# Side-chain changes in a nanobody against a Peniophora BRCT domain-containing protein

The target is a BRCT domain-containing protein from an unclassified Peniophora, possibly a single domain of it.

Target sequence: MGRGTISVRSQAGSMPKTYAATSKHGAKAEGKSKLRDQLEAAGGTVTRTIRDGFVVEMSRVQRSVFMRDHPDTHLADLAVEGV

Starting nanobody, numbered sequentially along the chain: QVQLVESGGGLVQAGGSLRLSCAVSGRTSSISAMGWFRQAPGKEREFVATIFVSDGLKLYADSVKGRFTISRDTAKNMVFLQMNSLKIEDTALYYCAVGVGGADAGGIQLGSYDYWGQGTQVTVSS

The predicted pose of the binder on its target:
Amino acid sequence: MGRGTISVRSQAGSMPKTYAATSKHGAKAEGKSKLRDQLEAAGGTVTRTIRDGFVVEMSRVQRSVFMRDHPDTHLADLAVEGV
Amino acid sequence: QVQLVESGGGLVQAGGSLRLSCAVSGRTSSISAMGWFRQAPGKEREFVATIFVSDGLKLYADSVKGRFTISRDTAKNMVFLQMNSLKIEDTALYYCAVGVGGADAGGIQLGSYDYWGQGTQVTVSS
């Protein structure tokens, strides 16, 4: 039941996946605010703030484009449970 | 000011299970996240799982998805890692870690954790 994060699932490449978004230059507060803005502008849905960055939902295509455009950012595969 | 002691490691055959425990003592009221990391010989210490105190959210490395479960016992200040369907590549020294302070202390990087245990060895044989 995600708002705007999942439409009808029709293609594997368009389905959102969960990632940990972290900066290769550390987790300073100034850099985190910029990272959040960049993730959201790329169509990602930030679901949680963590000390070293964010938990974000993106499609695999969105992730690939984001990492091409932001080489200082790592988007690691995560599994998330609960809340 | 926080002490962590892991236990439960050992030798197990592939496909088997182990349950790791971490007893946390000291000034525990400021703990916001509790997690597990592991380090295989010749490799960097890597994230395995974390649980956030505020809402119980659990994060797992993709490599352990569906096989490992993190949980906690708030009354006893303990955190656990249930490891099922163990593989040879799960062989490592497993560390308990805690993050203190702000509501979302913790994460997937080593630097997001403030206190560490000594580690407990898990060896998976074929």
């Amino acid at each position: 039941m995600g708002r705007g994060t999942i439409s009808v699932r029709s293609q594997a490449g368009s389905m959102p996946k969960t990632y940990a978004a972290t900066s290769k230059h550390g987790a300073k507060a100034e850099g985190k605010s910029k990272l959040r803005d960049q993730l959201e502008a790329a169509g990602g849905t930030v679901t949680r703030t963590i000390r070293d960055g964010f938990v974000v939902e993106m499609s695999r295509v969105q992730r690939s484009v984001f990492m091409r455009d932001h080489p200082d950012t790592h988007l690691a595969d995560l599994a998330v449970e609960g809340v | 000011q926080v002490q962590l002691v892991e236990s439960g490691g050992g030798l197990v055959q592939a496909g088997g299970s182990l349950r790791l425990s971490c007893a946390v003592s000291g000034r525990t009221s400021s703990i916001s996240a509790m997690g597990w990391f592991r380090q295989a010989p010749g490799k960097e210490r890597e994230f395995v799982a974390t649980i956030f105190v505020s809402d119980g959210l659990k994060l797992y490395a993709d490599s352990v998805k569906g096989r490992f479960t993190i949980s906690r016992d708030t009354a006893k200040n303990m955190v656990f890692l249930q490891m099922n369907s163990l593989k040879i590549e799960d062989t490592a020294l497993y560390y308990c870690a805690v993050g203190v302070g702000g509501a979302d202390a913790g994460g997937i990087q080593l630097g997001s954790y403030d206190y560490w245990g000594q580690g407990t060895q898990v060896t998976v044989s074929s």

All structures and binding effects here are model predictions, and experiments might show otherwise.

1. Introduced into the starting design, A103→L/S112→E is predicted to produce a large loss in binding. In CDR3, A103 only grazes the target's R48, but S112 hydrogen-bonds to the target's R51 and D52. The mutant has no reliable docked structure. A glutamate beside D52 may be repelled, though the two changes cannot be separated.

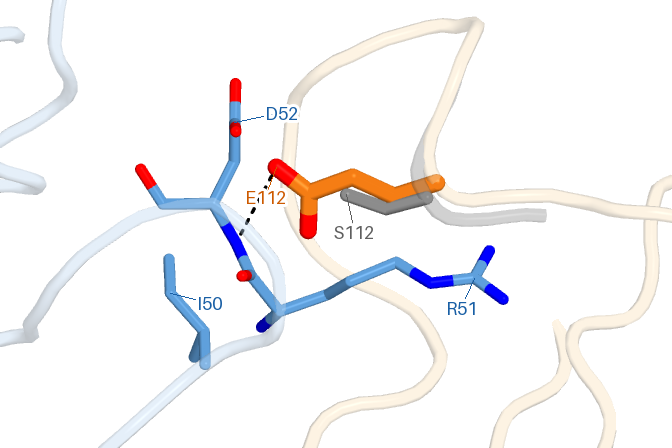
S112→E near the target's I50, R51 and D52, with the old side chain gray, the new one orange and target residues blue. Only one of the repeated predictions is pictured each time, with dashes for its possible hydrogen bonds; only those that persist from model to model count as bonds in the text.

2. There is reason to expect that I108→V/Q109→L, in CDR3, makes binding stronger. The smaller V108 keeps the target's A20 but leaves T22, while L109 lies against the target's T22 and D52 as glutamine did. Both positions lose backbone hydrogen bonds to D52, which return in later models. Leucine may be easier to bury than a polar amide. Both changes are kept.

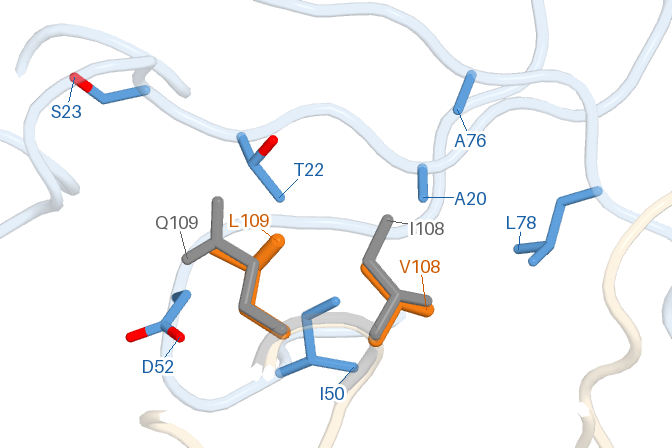
I108→V/Q109→L near the target's A20, T22 and D52.

3. With D55→R/G99→A, the binder likely ranks above the best design so far. In CDR2, position 55 trades a salt bridge with the target's R48 and contact with V83 for a hydrogen bond to the target's T49 backbone, which arginine has the length to reach. A99 in CDR3 newly brushes the target's R51. The binder's F52, L57 and L59 each give up some packing, so the contacts do not fully explain the gain. Both changes are carried forward.

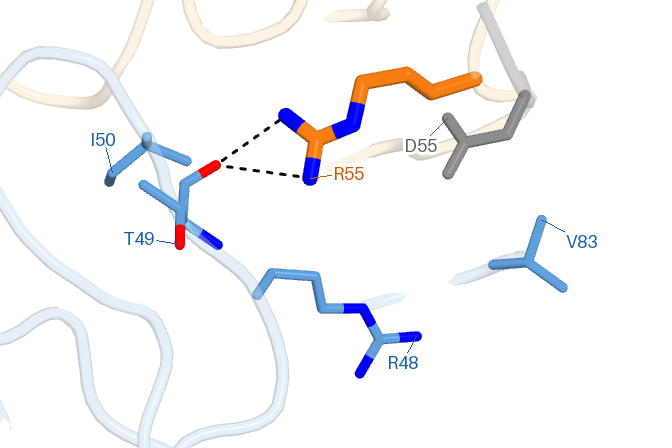
D55→R near the target's R48, T49 and V83.

4. With V100→D/D104→H, predicted binding suffers badly. Before the changes, both CDR3 residues hydrogen-bond through their backbones to the target's R51, and D104 rests against the target's T49 and I50. Afterward the binder finds no dependable placement. A new charge or a bulky ring may disturb the loop shape those bonds need.

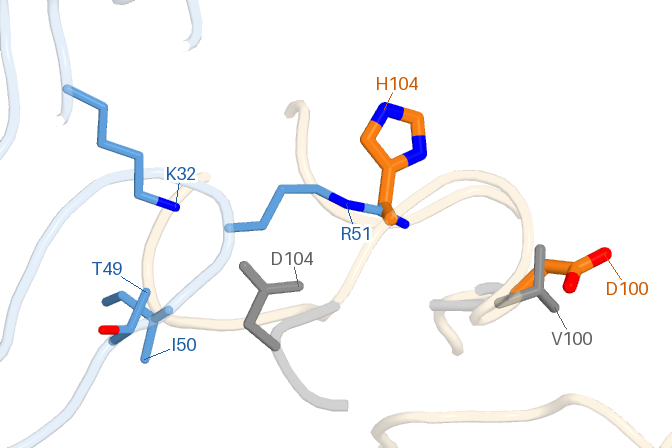
V100→D/D104→H, overlaid on the earlier design's pose, near the target's K32, T49, I50 and R51.

5. With D104→E/G106→L in place, modelled binding is much weaker than for the best design so far, and the docking is uncertain. E104 keeps the charge but lengthens the side chain at the target's T49 and I50. G106 pairs backbone to backbone with the target's R51, a close approach that may leave no room for leucine.

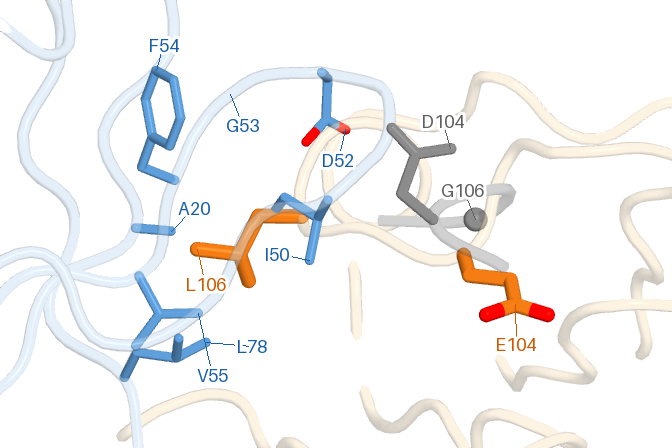
D104→E/G106→L, overlaid on the earlier design's pose, near the target's I50, D52 and V55.

6. Introduced into the best design so far, R55→D/L109→N produces a predicted loss in binding. D55 regains its salt bridge with the target's R48 in place of the T49 bond, and the earlier CDR2 packing returns. N109 hydrogen-bonds to the target's T22 but gives up leucine's packing, and positions 108 and 109 lose their backbone bonds to the target's D52. The recovered contacts apparently do not make up for those lost.

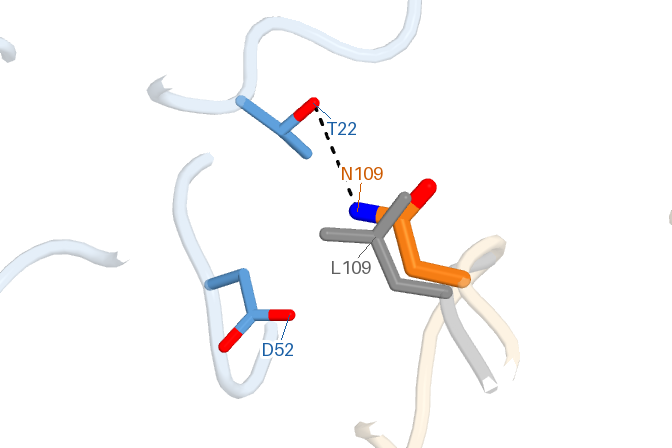
L109→N near the target's T22 and D52.

7. There is reason to expect that R55→Q/V108→Q makes binding much weaker. R55 bonds to the target's T49 backbone and V108 sits against the target's A20, but the mutant yields no trustworthy complex. Glutamine may be too short for the first role or too polar for the second.

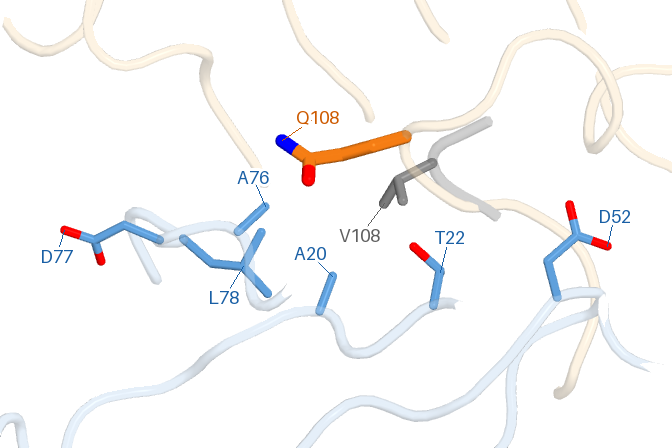
V108→Q near the target's A20, T22 and L78.

8. With G106→M/L109→N, the binder likely ranks far below the best design so far, with no settled binding mode. The changes fall on a backbone partner of the target's R51 and on the leucine covering the target's T22 and D52. N109 still allows docking in mutant 6, which casts suspicion on the bulk added at 106.

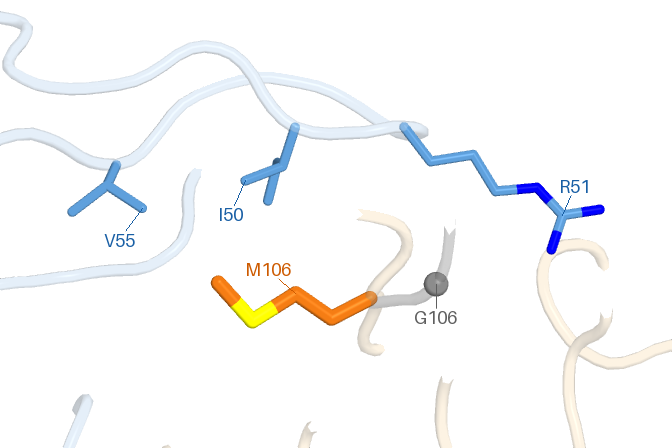
G106→M near the target's I50, R51 and V55.

9. With A105→G/L110→P/G111→S, all in CDR3, predicted binding improves. A105 hardly reaches the target's R51, whereas G105 hydrogen-bonds to it through the backbone. The binder's G101 does likewise, while D104 loses its backbone bond there. Positions 110 and 111 make no lasting target contact before or after. Glycine's flexibility and proline's rigidity may together fit the loop around R51. All three changes are kept.

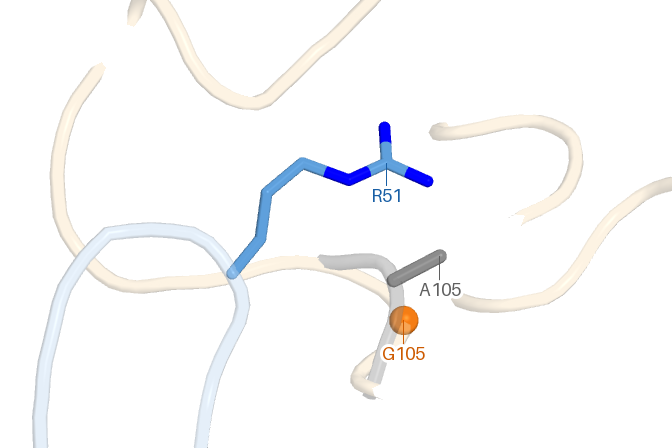
A105→G beside the target's R51.

10. With G56→L/L109→R in place, computed binding is about the same as for the best design so far. L56 in CDR2 retains the backbone pairing with the target's V83. R109 preserves leucine's contacts with the target's T22 and D52, probably through its long aliphatic stem, and adds a hydrogen bond to T22. Elsewhere, the binder's D62 gains a backbone bond to the target's D77, and F52 leaves the target's I50. Neither change is adopted.

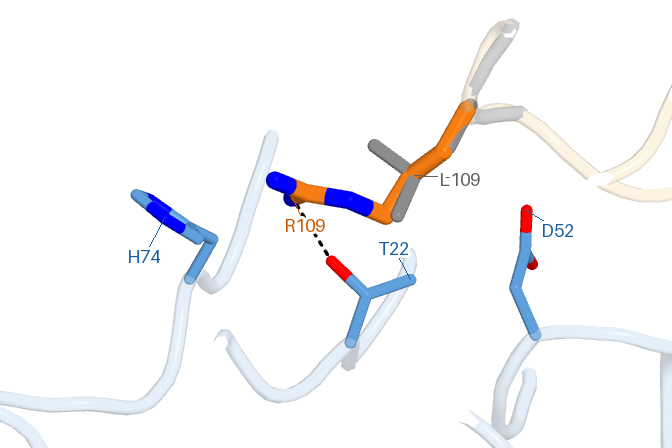
L109→R near the target's T22, D52 and H74.

11. Introduced into the best design so far, R55→N/L57→Y/V100→E is expected to produce a large loss in binding. N55 loses the bond to the target's T49, while Y57 in CDR2 extends its packing from the target's R48 to V80 and V83. E100 keeps its backbone bond to the target's R51, but G101 and G105 lose theirs. Broader packing seems a poor substitute for these hydrogen bonds.

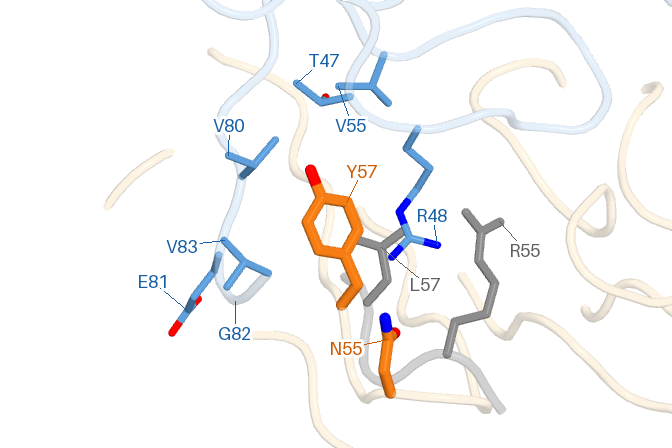
R55→N/L57→Y near the target's R48, V80 and V83.

12. There is reason to expect that S32→N/G101→K/S112→I makes binding much weaker. All three original residues meet the target's R51, S32 only faintly from CDR1, and the mutant cannot be docked with confidence. Lysine brings positive charge near that arginine, and isoleucine lacks the hydroxyl with which S112 can bond to the target's D52. Either could contribute.

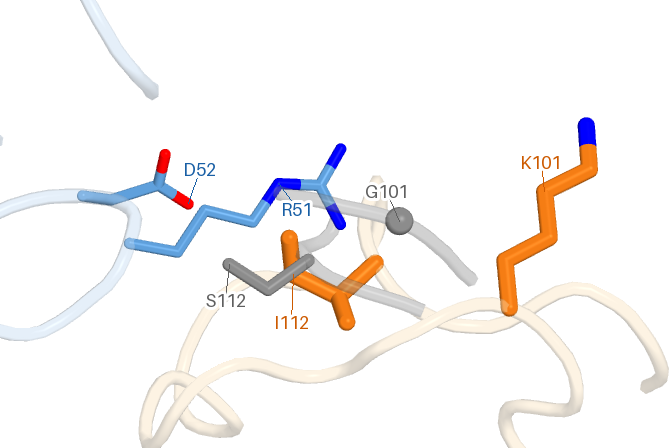
G101→K/S112→I near the target's R51 and D52.

13. With D104→I/V108→I/L109→F, the binder likely ranks far below the best design so far, and its placement is unresolved. D104 by now forms a salt bridge with the target's K32, which isoleucine cannot make. I108 docks in the starting design, so the lost charge or the larger ring at the target's T22 and D52 is more suspect.

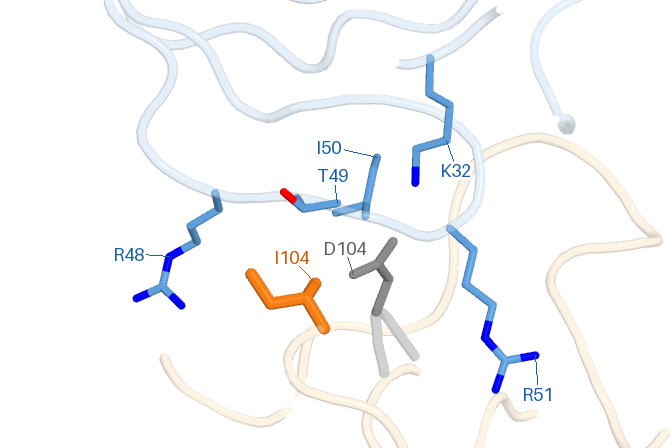
D104→I near the target's K32, T49 and I50.

14. With L57→V/L59→F/G107→H, predicted binding suffers severely, and no credible complex emerges. In CDR2, L57 lies along the target's R48, and L59 nestles among the target's I50, L78 and V80. G107 in CDR3 skims the target's I50 and D52. Valine may shorten the first contact, while the rings may crowd the other sites.

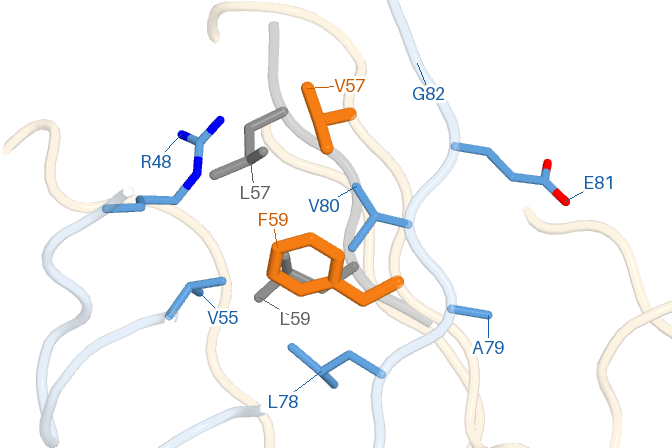
L57→V/L59→F near the target's R48, L78 and V80.

15. With L57→Q/D104→N in place, modelled binding is much weaker than for the best design so far. Q57 adds hydrogen bonds to the target's R48 and V83 backbone, along with wider packing. N104 stays against the target's T49 and I50 and regains a backbone bond to R51, but loses the K32 salt bridge. That lost charge, or the cost of burying glutamine, may outweigh the additions.

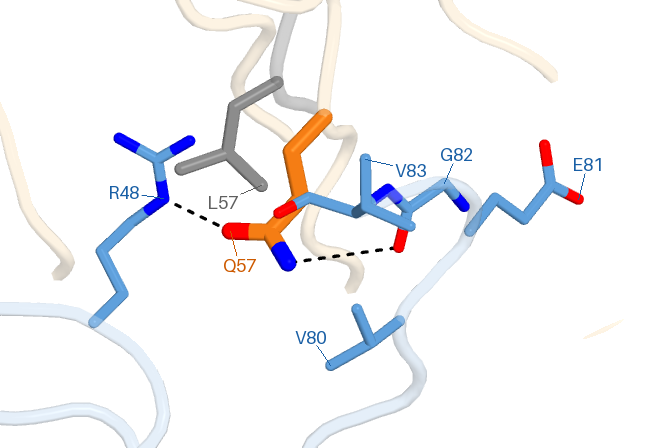
L57→Q near the target's R48, V80 and V83.

16. Introduced into the best design so far, F52→M/S112→Y produces a large predicted loss in binding. M52 in CDR2 touches the target's I50, as phenylalanine did. Y112 keeps the backbone bond to the target's R51 and reaches G26 and A27, bonding to the latter's backbone, but loses the hydrogen bond to D52. A short hydroxyl side chain may suit this site better than a large ring.

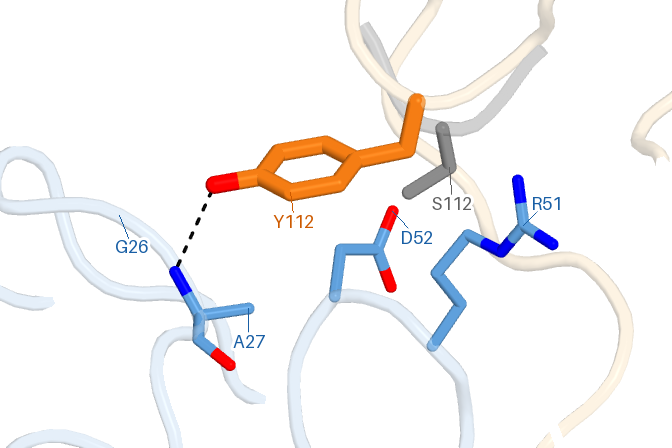
S112→Y near the target's G26, A27, R51 and D52.

The best design overall is mutant 9, which carries D55→R/G99→A/A105→G/I108→V/Q109→L/L110→P/G111→S. It is predicted to bind far better than the starting nanobody, through a confidently modelled interface.

Final sequence: QVQLVESGGGLVQAGGSLRLSCAVSGRTSSISAMGWFRQAPGKEREFVATIFVSRGLKLYADSVKGRFTISRDTAKNMVFLQMNSLKIEDTALYYCAVAVGGADGGGVLPSSYDYWGQGTQVTVSS

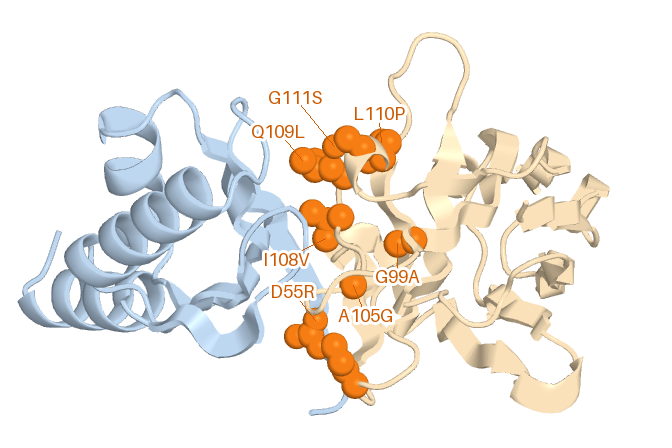
The final complex, with the target pale blue, the binder pale orange and the side chains that differ from the start as orange spheres.

Since no change is tested alone, preferences at single positions are inferences. The predictions favor a CDR3 that wraps the target's R51 and D52 in backbone hydrogen bonds, with V100 and glycines at 101, 105 and 106. They also favor a small hydroxyl at 112 for D52, and aspartates at 104 and 114 for the target's K32 and R51. A compact hydrophobic residue suits 108, against the target's A20, and leucine or arginine suits 109, against T22.

In and beside CDR2, the favored design uses R55 to reach the target's T49 backbone, L57 against R48, and F52 and L59 on the hydrophobic surface of I50, L78 and V80. The backbones of binder residues 56, 58 and 60 pair with the target's V83, E81 and A79. The predictions argue against bulk at 101, 106 or 112, acids at 100, replacing D104, and short or neutral amides at 55 or, when paired as here, asparagine at 109. They give little reason to trade the hydrogen bonds around the target's R51 and D52 for extra packing elsewhere.